Designing an antibody against a Microvirga DUF6894 protein

The starting design is an antibody Fv modelled against a DUF6894 domain-containing protein from Microvirga aerilata. It sits across a strand and neighbouring helices, touching them mostly through its light chain. All structures and binding outcomes here are computed predictions, not laboratory measurements.

Target: MPRYFFNVHIGSDVLGDPDGQDLRDPDQAWEVAKAMAQNLMQTKFEQPINWASSHIEVKDQADEIILEFPFLEAIQIDTQPH

Starting design: VH: EVQLVQSGAEVKKPGASVKVSCKASGYDFTDYNIYWVRQAPGQGLEWIGEIDPEDGGANFNEKFKSRATLTVDTSTSTAYLELSSLRSEDTAVYYCARRSPRPYWGQGTLVTVSS VL: DIQMTQSPSSLSASVGDRVTITCKASQNVRFRLAWFQQKPGKAPKGLIYSKTLLESGVPSRFSGSGSGTDFTLTISSLQPEDFATYYCQQLLSTAVTFGQGTKVEIK

Predicted starting complex, target first:
């Protein structure tokens, strides 16, 4: 399984991902990034976070950036819940 | 560096077949599917099909399903498109591409079908 | 299949103008959107992948934006070498599909 690395960029700060995750494909990596963003935005931090300028950078094993997930893209307007 | 290098231009008569090669380098060939696209003169881009190099499984645009064959040779990291029963409207530039977030395309192969 | 609708089909602009091209997908394509530039007689050249990421060697005047179904390619200051046709492409579904193209002409 390919390995992907999820680096969290909050302003100029970077929370690196030294271990990564083995995932099926980049689409699964997108869903993981979405879930990470949702979880982090619901987490209470001691300092206010500017999510509008923050993103999750996803890299593959070749150190190529395959996608960037802006935190605000994880804001989900639920139009059809069960 | 990821590269897809295609075979040279072909001139064919109606009713013949053509086989275009696409040699991949710079990555593990079995990690990504290869898809094929064509562009007729003055026209847009049209998907033909794709192949999984791991098991040779292929999916096709219905338009081409009866005439197109996709194969791979993993020992040479090469994908092939064969199009049979050629018609003049098959005149186009044929491209291979790696199915990945980052677009990697071959340089194109002009196939001309004329009497 | 996911239909890709590109607009406008053509435009004319002066050097230095800001140009925007839009692409709409018939369903959510997540990050699986790319933009290509094609000059007459040449193969398509990648500009933008994964919605917003610039290909190596692409000038910073090109940018991609959008999410879900609505996407935009922007050229912030049009240059004479930007005369070309631009295509969007989705890679989410098995059947890869393209916008109809936008021809950009320089006045």

H: and L: mark the antibody's heavy and light chains, and unprefixed residues belong to the target. Numbering is sequential along each chain.

Four positive side chains form salt bridges with the target: H:Arg102 with Glu64, L:Arg30 with Glu31, L:Arg32 with Asp27, and L:Lys51 with Glu73. L:Tyr49 and L:Ser50 hydrogen-bond to the backbone of Ile65 and Ile66, respectively. L:Phe31 rests against Pro26, Trp30 and Leu67, while H:Pro101 and L:Leu53 add further packing. This design is the first reference, the running best from which each variant is made and against which it is judged.

Q: What happens with serine in place of H:Pro101 in CDR-H3 and tyrosine in place of L:Arg30 in CDR-L1?

A: The variant scores far below the reference and is dropped. The proline lies against Pro26 and Ile66, and the arginine leans on Trp30 while pairing with Glu31. Serine offers less nonpolar surface and tyrosine has no positive charge. Either could matter, but the variant cannot be placed reliably on the target.

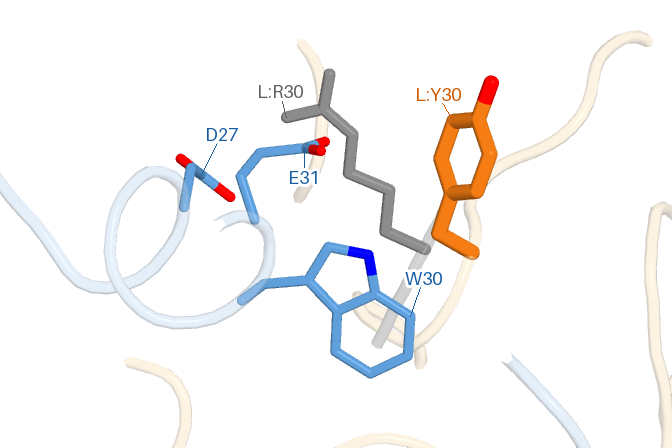
Tyrosine in place of L:Arg30, overlaid on the reference pose near Asp27, Trp30 and Glu31, with the old side chain gray, the new orange and target residues blue. Dashes in these pictures mark polar contacts in a single prediction; the text follows the consensus of the predictions, so the two can differ.

Q: What about threonine in place of H:Pro101, with valine in place of L:Leu53 in CDR-L2?

A: This is a predicted gain and becomes the reference. Threonine keeps the packing against Pro26 and Ile66, and valine still meets Ile65, Leu67 and Glu68. Next door, L:Thr52 gains a hydrogen bond to Glu68. The shorter valine may let the loop settle closer, though neither substitution can be credited alone.

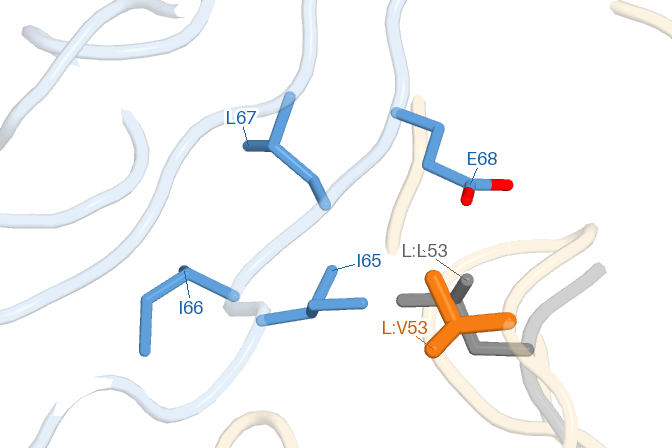
Valine in place of L:Leu53, beside Ile65, Ile66, Leu67 and Glu68.

Q: How does CDR-L2 respond to asparagine in place of L:Ser50 and arginine in place of L:Val53?

A: The predicted loss is large, so the reference stays. Both original residues touch Leu67, and the serine bonds to the Ile66 backbone. Larger polar groups may fit this hydrophobic stretch poorly, although their contacts are uncertain.

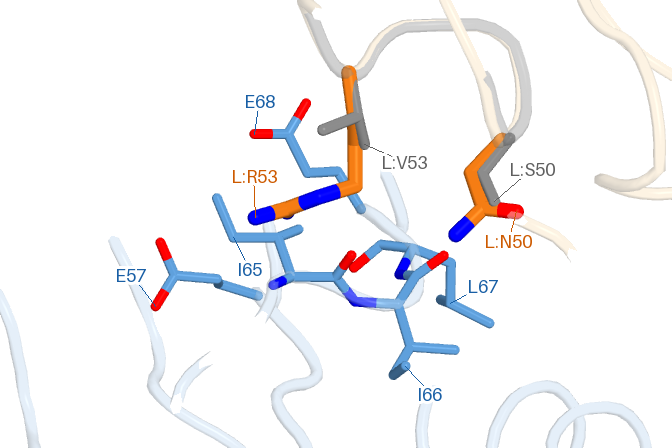
Asparagine at L:50 and arginine at L:53, overlaid near Glu57 and Ile65 through Glu68.

Q: What comes of glutamine in place of L:Asn28, phenylalanine in place of L:Thr52, isoleucine in place of L:Val53 and threonine in place of L:Leu91?

A: Together they are predicted to strengthen binding, and all four carry forward. L:52 trades its hydrogen bond to Glu68 for packing against Pro70, a natural partner for an aromatic ring. Isoleucine keeps Ile65 and Leu67 but leaves Glu68. L:28 in CDR-L1 and L:91 in CDR-L3 make no lasting contact before or after. Elsewhere, H:Thr101 loses touch with Pro26, and L:Phe31 with Asp27. The new ring contact plausibly outweighs these losses, but its effect is not isolated.

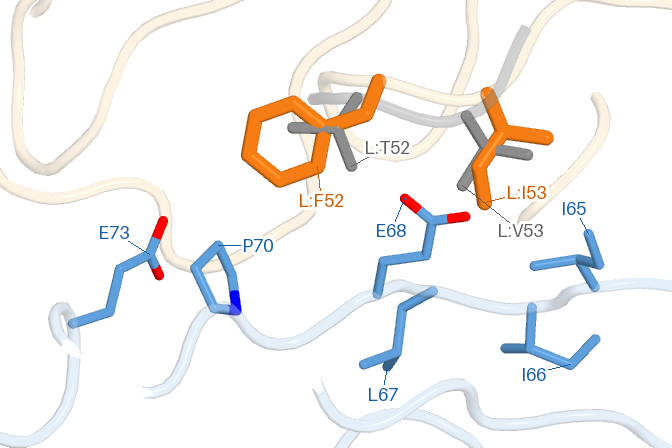
Phenylalanine at L:52 and isoleucine at L:53, beside Ile65 through Glu68, Pro70 and Glu73.

Q: What if tyrosine goes in place of both L:Arg30 and L:Ser50, methionine in place of L:Phe31, and valine in place of framework residue L:Tyr49?

A: The result falls far below the reference and is set aside. No dependable pose emerges. The Glu31 salt bridge, the ring against Trp30 and the hydroxyl at L:49 all go at once, while L:50 grows much bulkier, so the cause cannot be singled out.

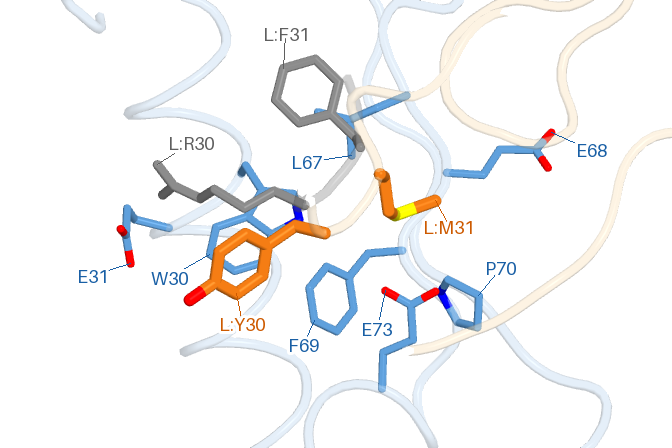
Tyrosine at L:30 and methionine at L:31, overlaid near Trp30, Glu31, Leu67 through Pro70, and Glu73.

Q: How do serine in place of H:Arg102 in CDR-H3 and arginine in place of L:Tyr49 fare?

A: They are predicted to weaken binding and are not kept. Arginine preserves the hydrogen bond to the Ile65 backbone. The short, neutral serine gives up the Glu64 salt bridge without finding another partner, and H:Thr101 loses Ile66. This suggests that the cost lies in CDR-H3.

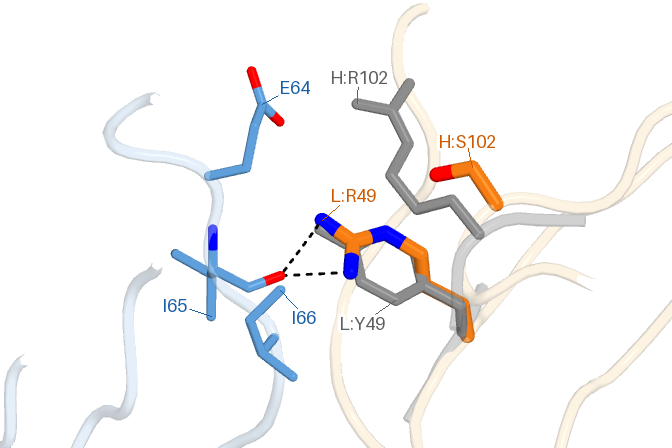
Serine at H:102 and arginine at L:49, beside Glu64, Ile65 and Ile66.

Q: And serine in place of L:Tyr49, with tyrosine in place of L:Lys51 in CDR-L2?

A: A large predicted loss leaves the reference unchanged. The variant's placement is uncertain, but serine may be too short to reach the Ile65 backbone, and tyrosine cannot reproduce lysine's salt bridge with Glu73.

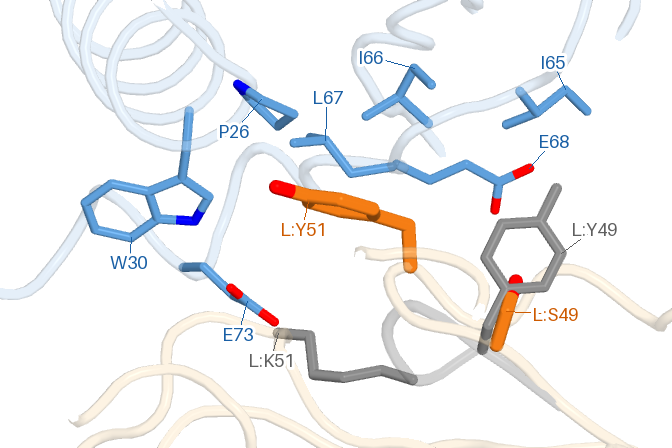
Serine at L:49 and tyrosine at L:51, overlaid near Pro26, Trp30, Ile65 through Glu68, and Glu73.

Q: What follows from methionine in place of L:Arg30, leucine in place of L:Tyr49, isoleucine in place of L:Phe52 and tyrosine in place of L:Ile53?

A: This set scores far below the reference and is discarded. Its contacts are unresolved. Methionine and leucine lack the polar groups that engage Glu31 and the Ile65 backbone, and the other two substitutions may disturb packing against Pro70, Ile65 and Leu67.

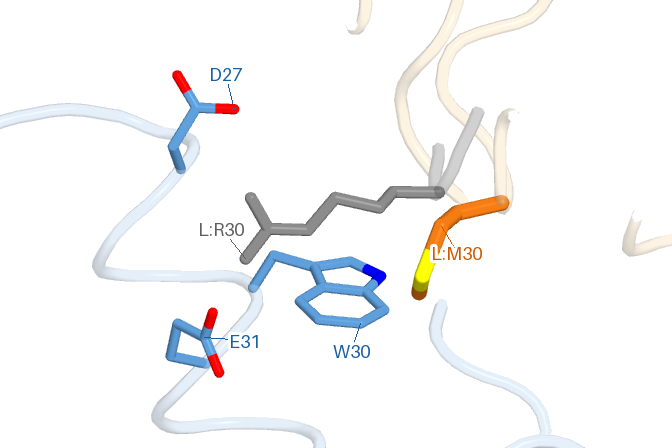
Methionine in place of L:Arg30, overlaid near Asp27, Trp30 and Glu31.

Q: What is the effect of valine in place of L:Arg30 and leucine in place of L:Ser50?

A: Binding is predicted to weaken sharply, and the reference holds. Valine cannot pair with Glu31, and leucine may crowd the spot where serine meets the Ile66 backbone. No trustworthy pose separates these explanations.

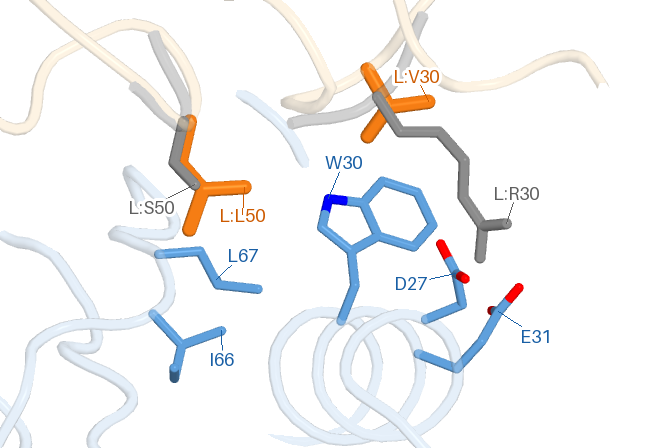
Valine at L:30 and leucine at L:50, overlaid near Asp27, Trp30, Glu31, Ile66 and Leu67.

Q: What about serine in place of L:Arg30, with alanine in place of L:Leu92 in CDR-L3?

A: The pair brings a large predicted loss and is dropped. The leucine only grazes Asp27, whereas the arginine engages both Trp30 and Glu31. Although the new contacts are unclear, losing arginine's reach and charge is the likelier cause.

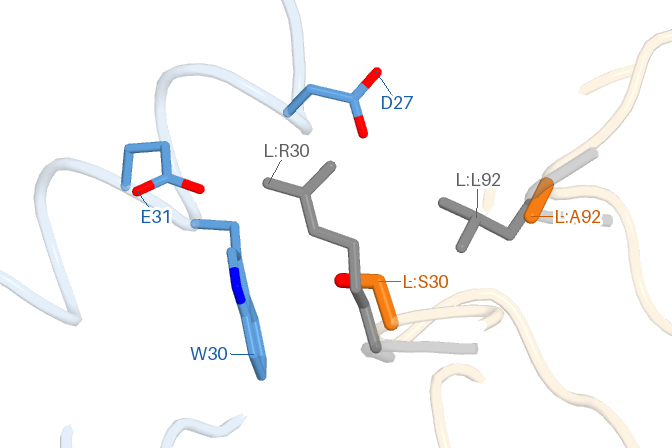
Serine at L:30 and alanine at L:92, with Asp27, Trp30 and Glu31.

Q: How do isoleucine in place of L:Val29 in CDR-L1 and arginine in place of L:Lys51 compare with the reference?

A: They score above it, and the variant becomes the new reference. Arginine retains the Glu73 salt bridge, adds packing against Trp30 and hydrogen-bonds to the Glu68 backbone. Its broad, flat guanidinium group can serve several partners at once. That probably explains the gain, since neither residue at L:29 steadily touches the target, though an indirect contribution remains possible.

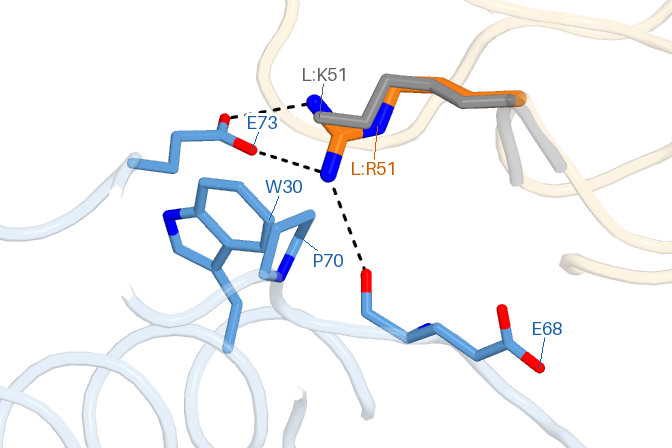
Arginine in place of L:Lys51, beside Trp30, Glu68, Pro70 and Glu73.

Q: What happens with phenylalanine in place of L:Tyr49 and valine in place of L:Arg51?

A: The variant scores far below the reference, which stays. Its binding geometry is uncertain. Phenylalanine lacks the hydroxyl that presumably bonds to Ile65, and the small, neutral valine is unlikely to replace arginine's contacts with Trp30, Glu68 and Glu73.

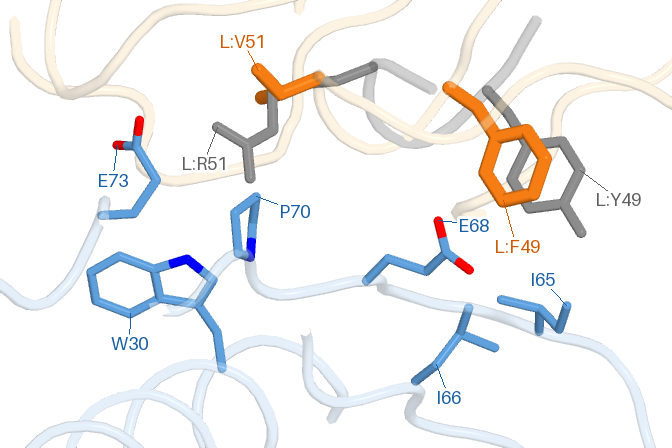
Phenylalanine at L:49 and valine at L:51, with Trp30, Ile65, Ile66, Glu68, Pro70 and Glu73.

Q: What does asparagine in place of both L:Tyr49 and L:Ser50 do?

A: It is predicted to weaken binding greatly and is not adopted. L:Asn50 keeps the bond to the Ile66 backbone, but L:Asn49 loses the one to Ile65 and merely brushes Ile66. The Glu64 salt bridge disappears, H:Thr101 leaves Ile66, and L:Arg51 leaves Trp30. L:Phe31 picks up Asp27 and L:Phe52 picks up Glu68, suggesting that the interface shifts into a poorer fit.

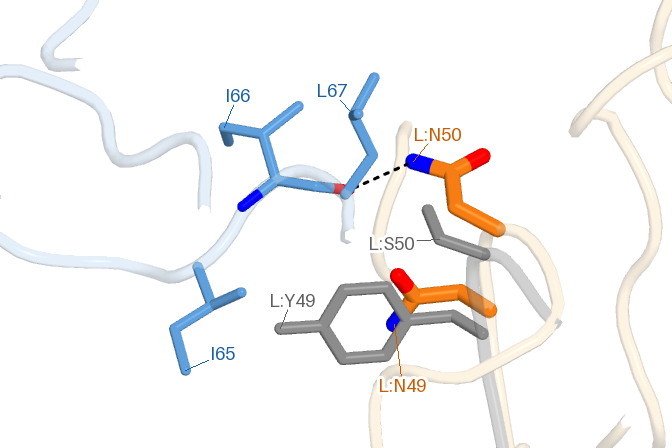
Asparagine at L:49 and L:50, beside Ile65, Ile66 and Leu67.

Q: How does CDR-L1 take methionine in place of L:Arg30 and leucine in place of L:Phe31?

A: The predicted loss is large, and neither is kept. Methionine is long but has no charge for Glu31, and leucine may cover Pro26, Trp30 and Leu67 less fully than a ring. The modelled pose is too uncertain to confirm either idea.

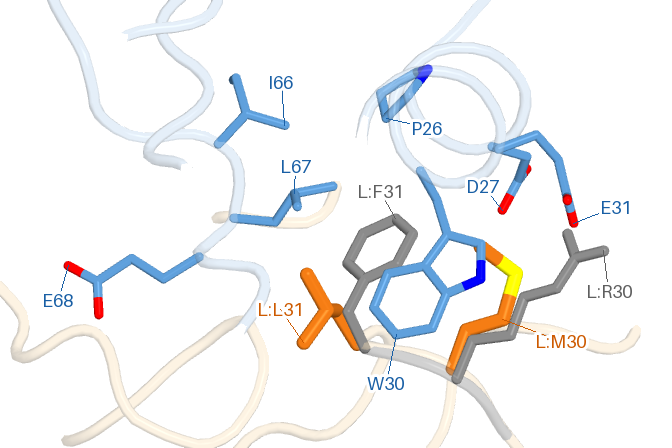
Methionine at L:30 and leucine at L:31, overlaid near Pro26, Asp27, Trp30, Glu31 and Ile66 through Glu68.

Q: What about methionine in place of L:Phe52 and tryptophan in place of L:Ile53?

A: These score far below the reference and are set aside. With no reliable placement, the reasons are tentative: flexible methionine may suit Pro70 less well, and tryptophan may be too bulky beside Ile65 and Leu67.

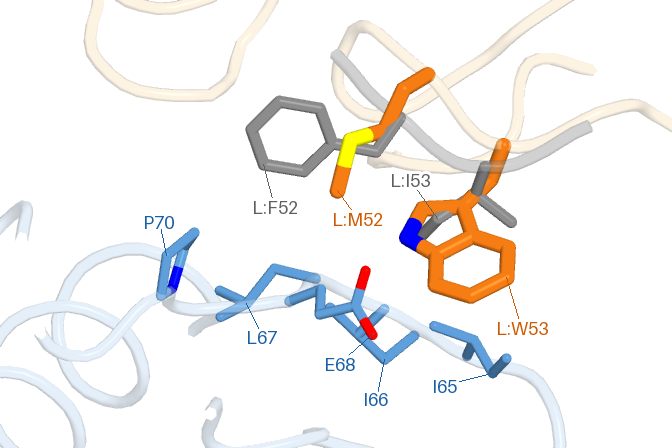
Methionine at L:52 and tryptophan at L:53, with Ile65 through Glu68 and Pro70.

Q: What results from lysine in place of H:Arg102 and tyrosine in place of L:Arg30?

A: Predicted binding drops steeply, so the reference stands. Lysine could in principle still pair with Glu64, whereas tyrosine cannot form a salt bridge with Glu31. That points toward L:30, but the new contacts are unknown and lysine may share the cost.

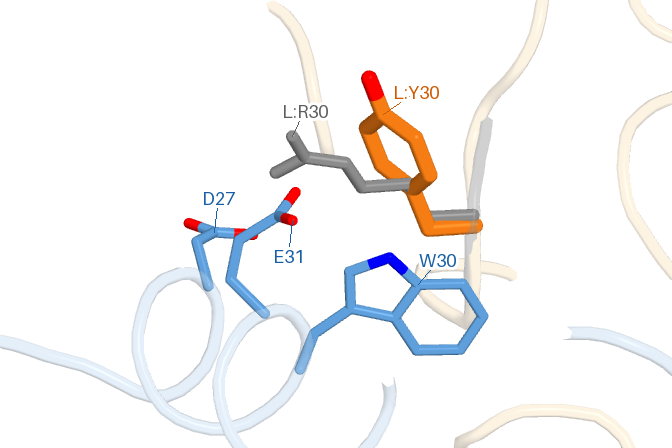
Tyrosine in place of L:Arg30, overlaid near Asp27, Trp30 and Glu31.

The best design overall scores far above the start and has a confidently predicted interface. It carries H:Thr101, L:Gln28, L:Ile29, L:Arg51, L:Phe52, L:Ile53 and L:Thr91. In its model, H:Thr101 touches both Pro26 and Ile66, and framework residue L:Ser67 rests against Glu73.

Final design: VH: EVQLVQSGAEVKKPGASVKVSCKASGYDFTDYNIYWVRQAPGQGLEWIGEIDPEDGGANFNEKFKSRATLTVDTSTSTAYLELSSLRSEDTAVYYCARRSTRPYWGQGTLVTVSS VL: DIQMTQSPSSLSASVGDRVTITCKASQQIRFRLAWFQQKPGKAPKGLIYSRFILESGVPSRFSGSGSGTDFTLTISSLQPEDFATYYCQQTLSTAVTFGQGTKVEIK

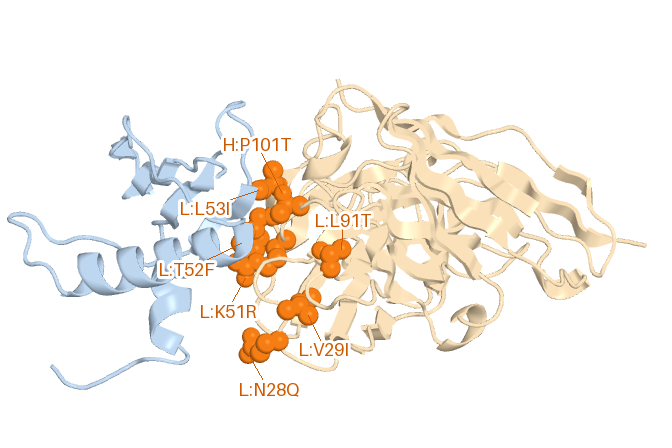
The whole final complex, with the target pale blue, the binder pale orange and side chains that differ from the start as orange spheres.

For this target, the predictions favor positive charges around a closely fitted hydrophobic patch. Arginines at H:102, L:30, L:32 and L:51 meet Glu64, Glu31, Asp27 and Glu73, respectively, and those at L:30 and L:51 also lean on Trp30. The case for L:Arg32 rests on its contact alone, since it is never varied. Along the target backbone, the favored hydrogen-bond partners are a long tyrosine at L:49 and a small serine at L:50. Packing is best served by phenylalanines at L:31 and L:52, a branched aliphatic residue at L:53 and a compact threonine at H:101.

The predictions argue against removing the positive charges, especially at L:30, where every variant with a replacement scores far lower. They also discourage shortening L:49 or removing its hydrogen-bond donor, enlarging L:50, giving up either phenylalanine ring, and putting a large aromatic or charged residue at L:53. Because substitutions always come in combination, each single-position preference remains an inference.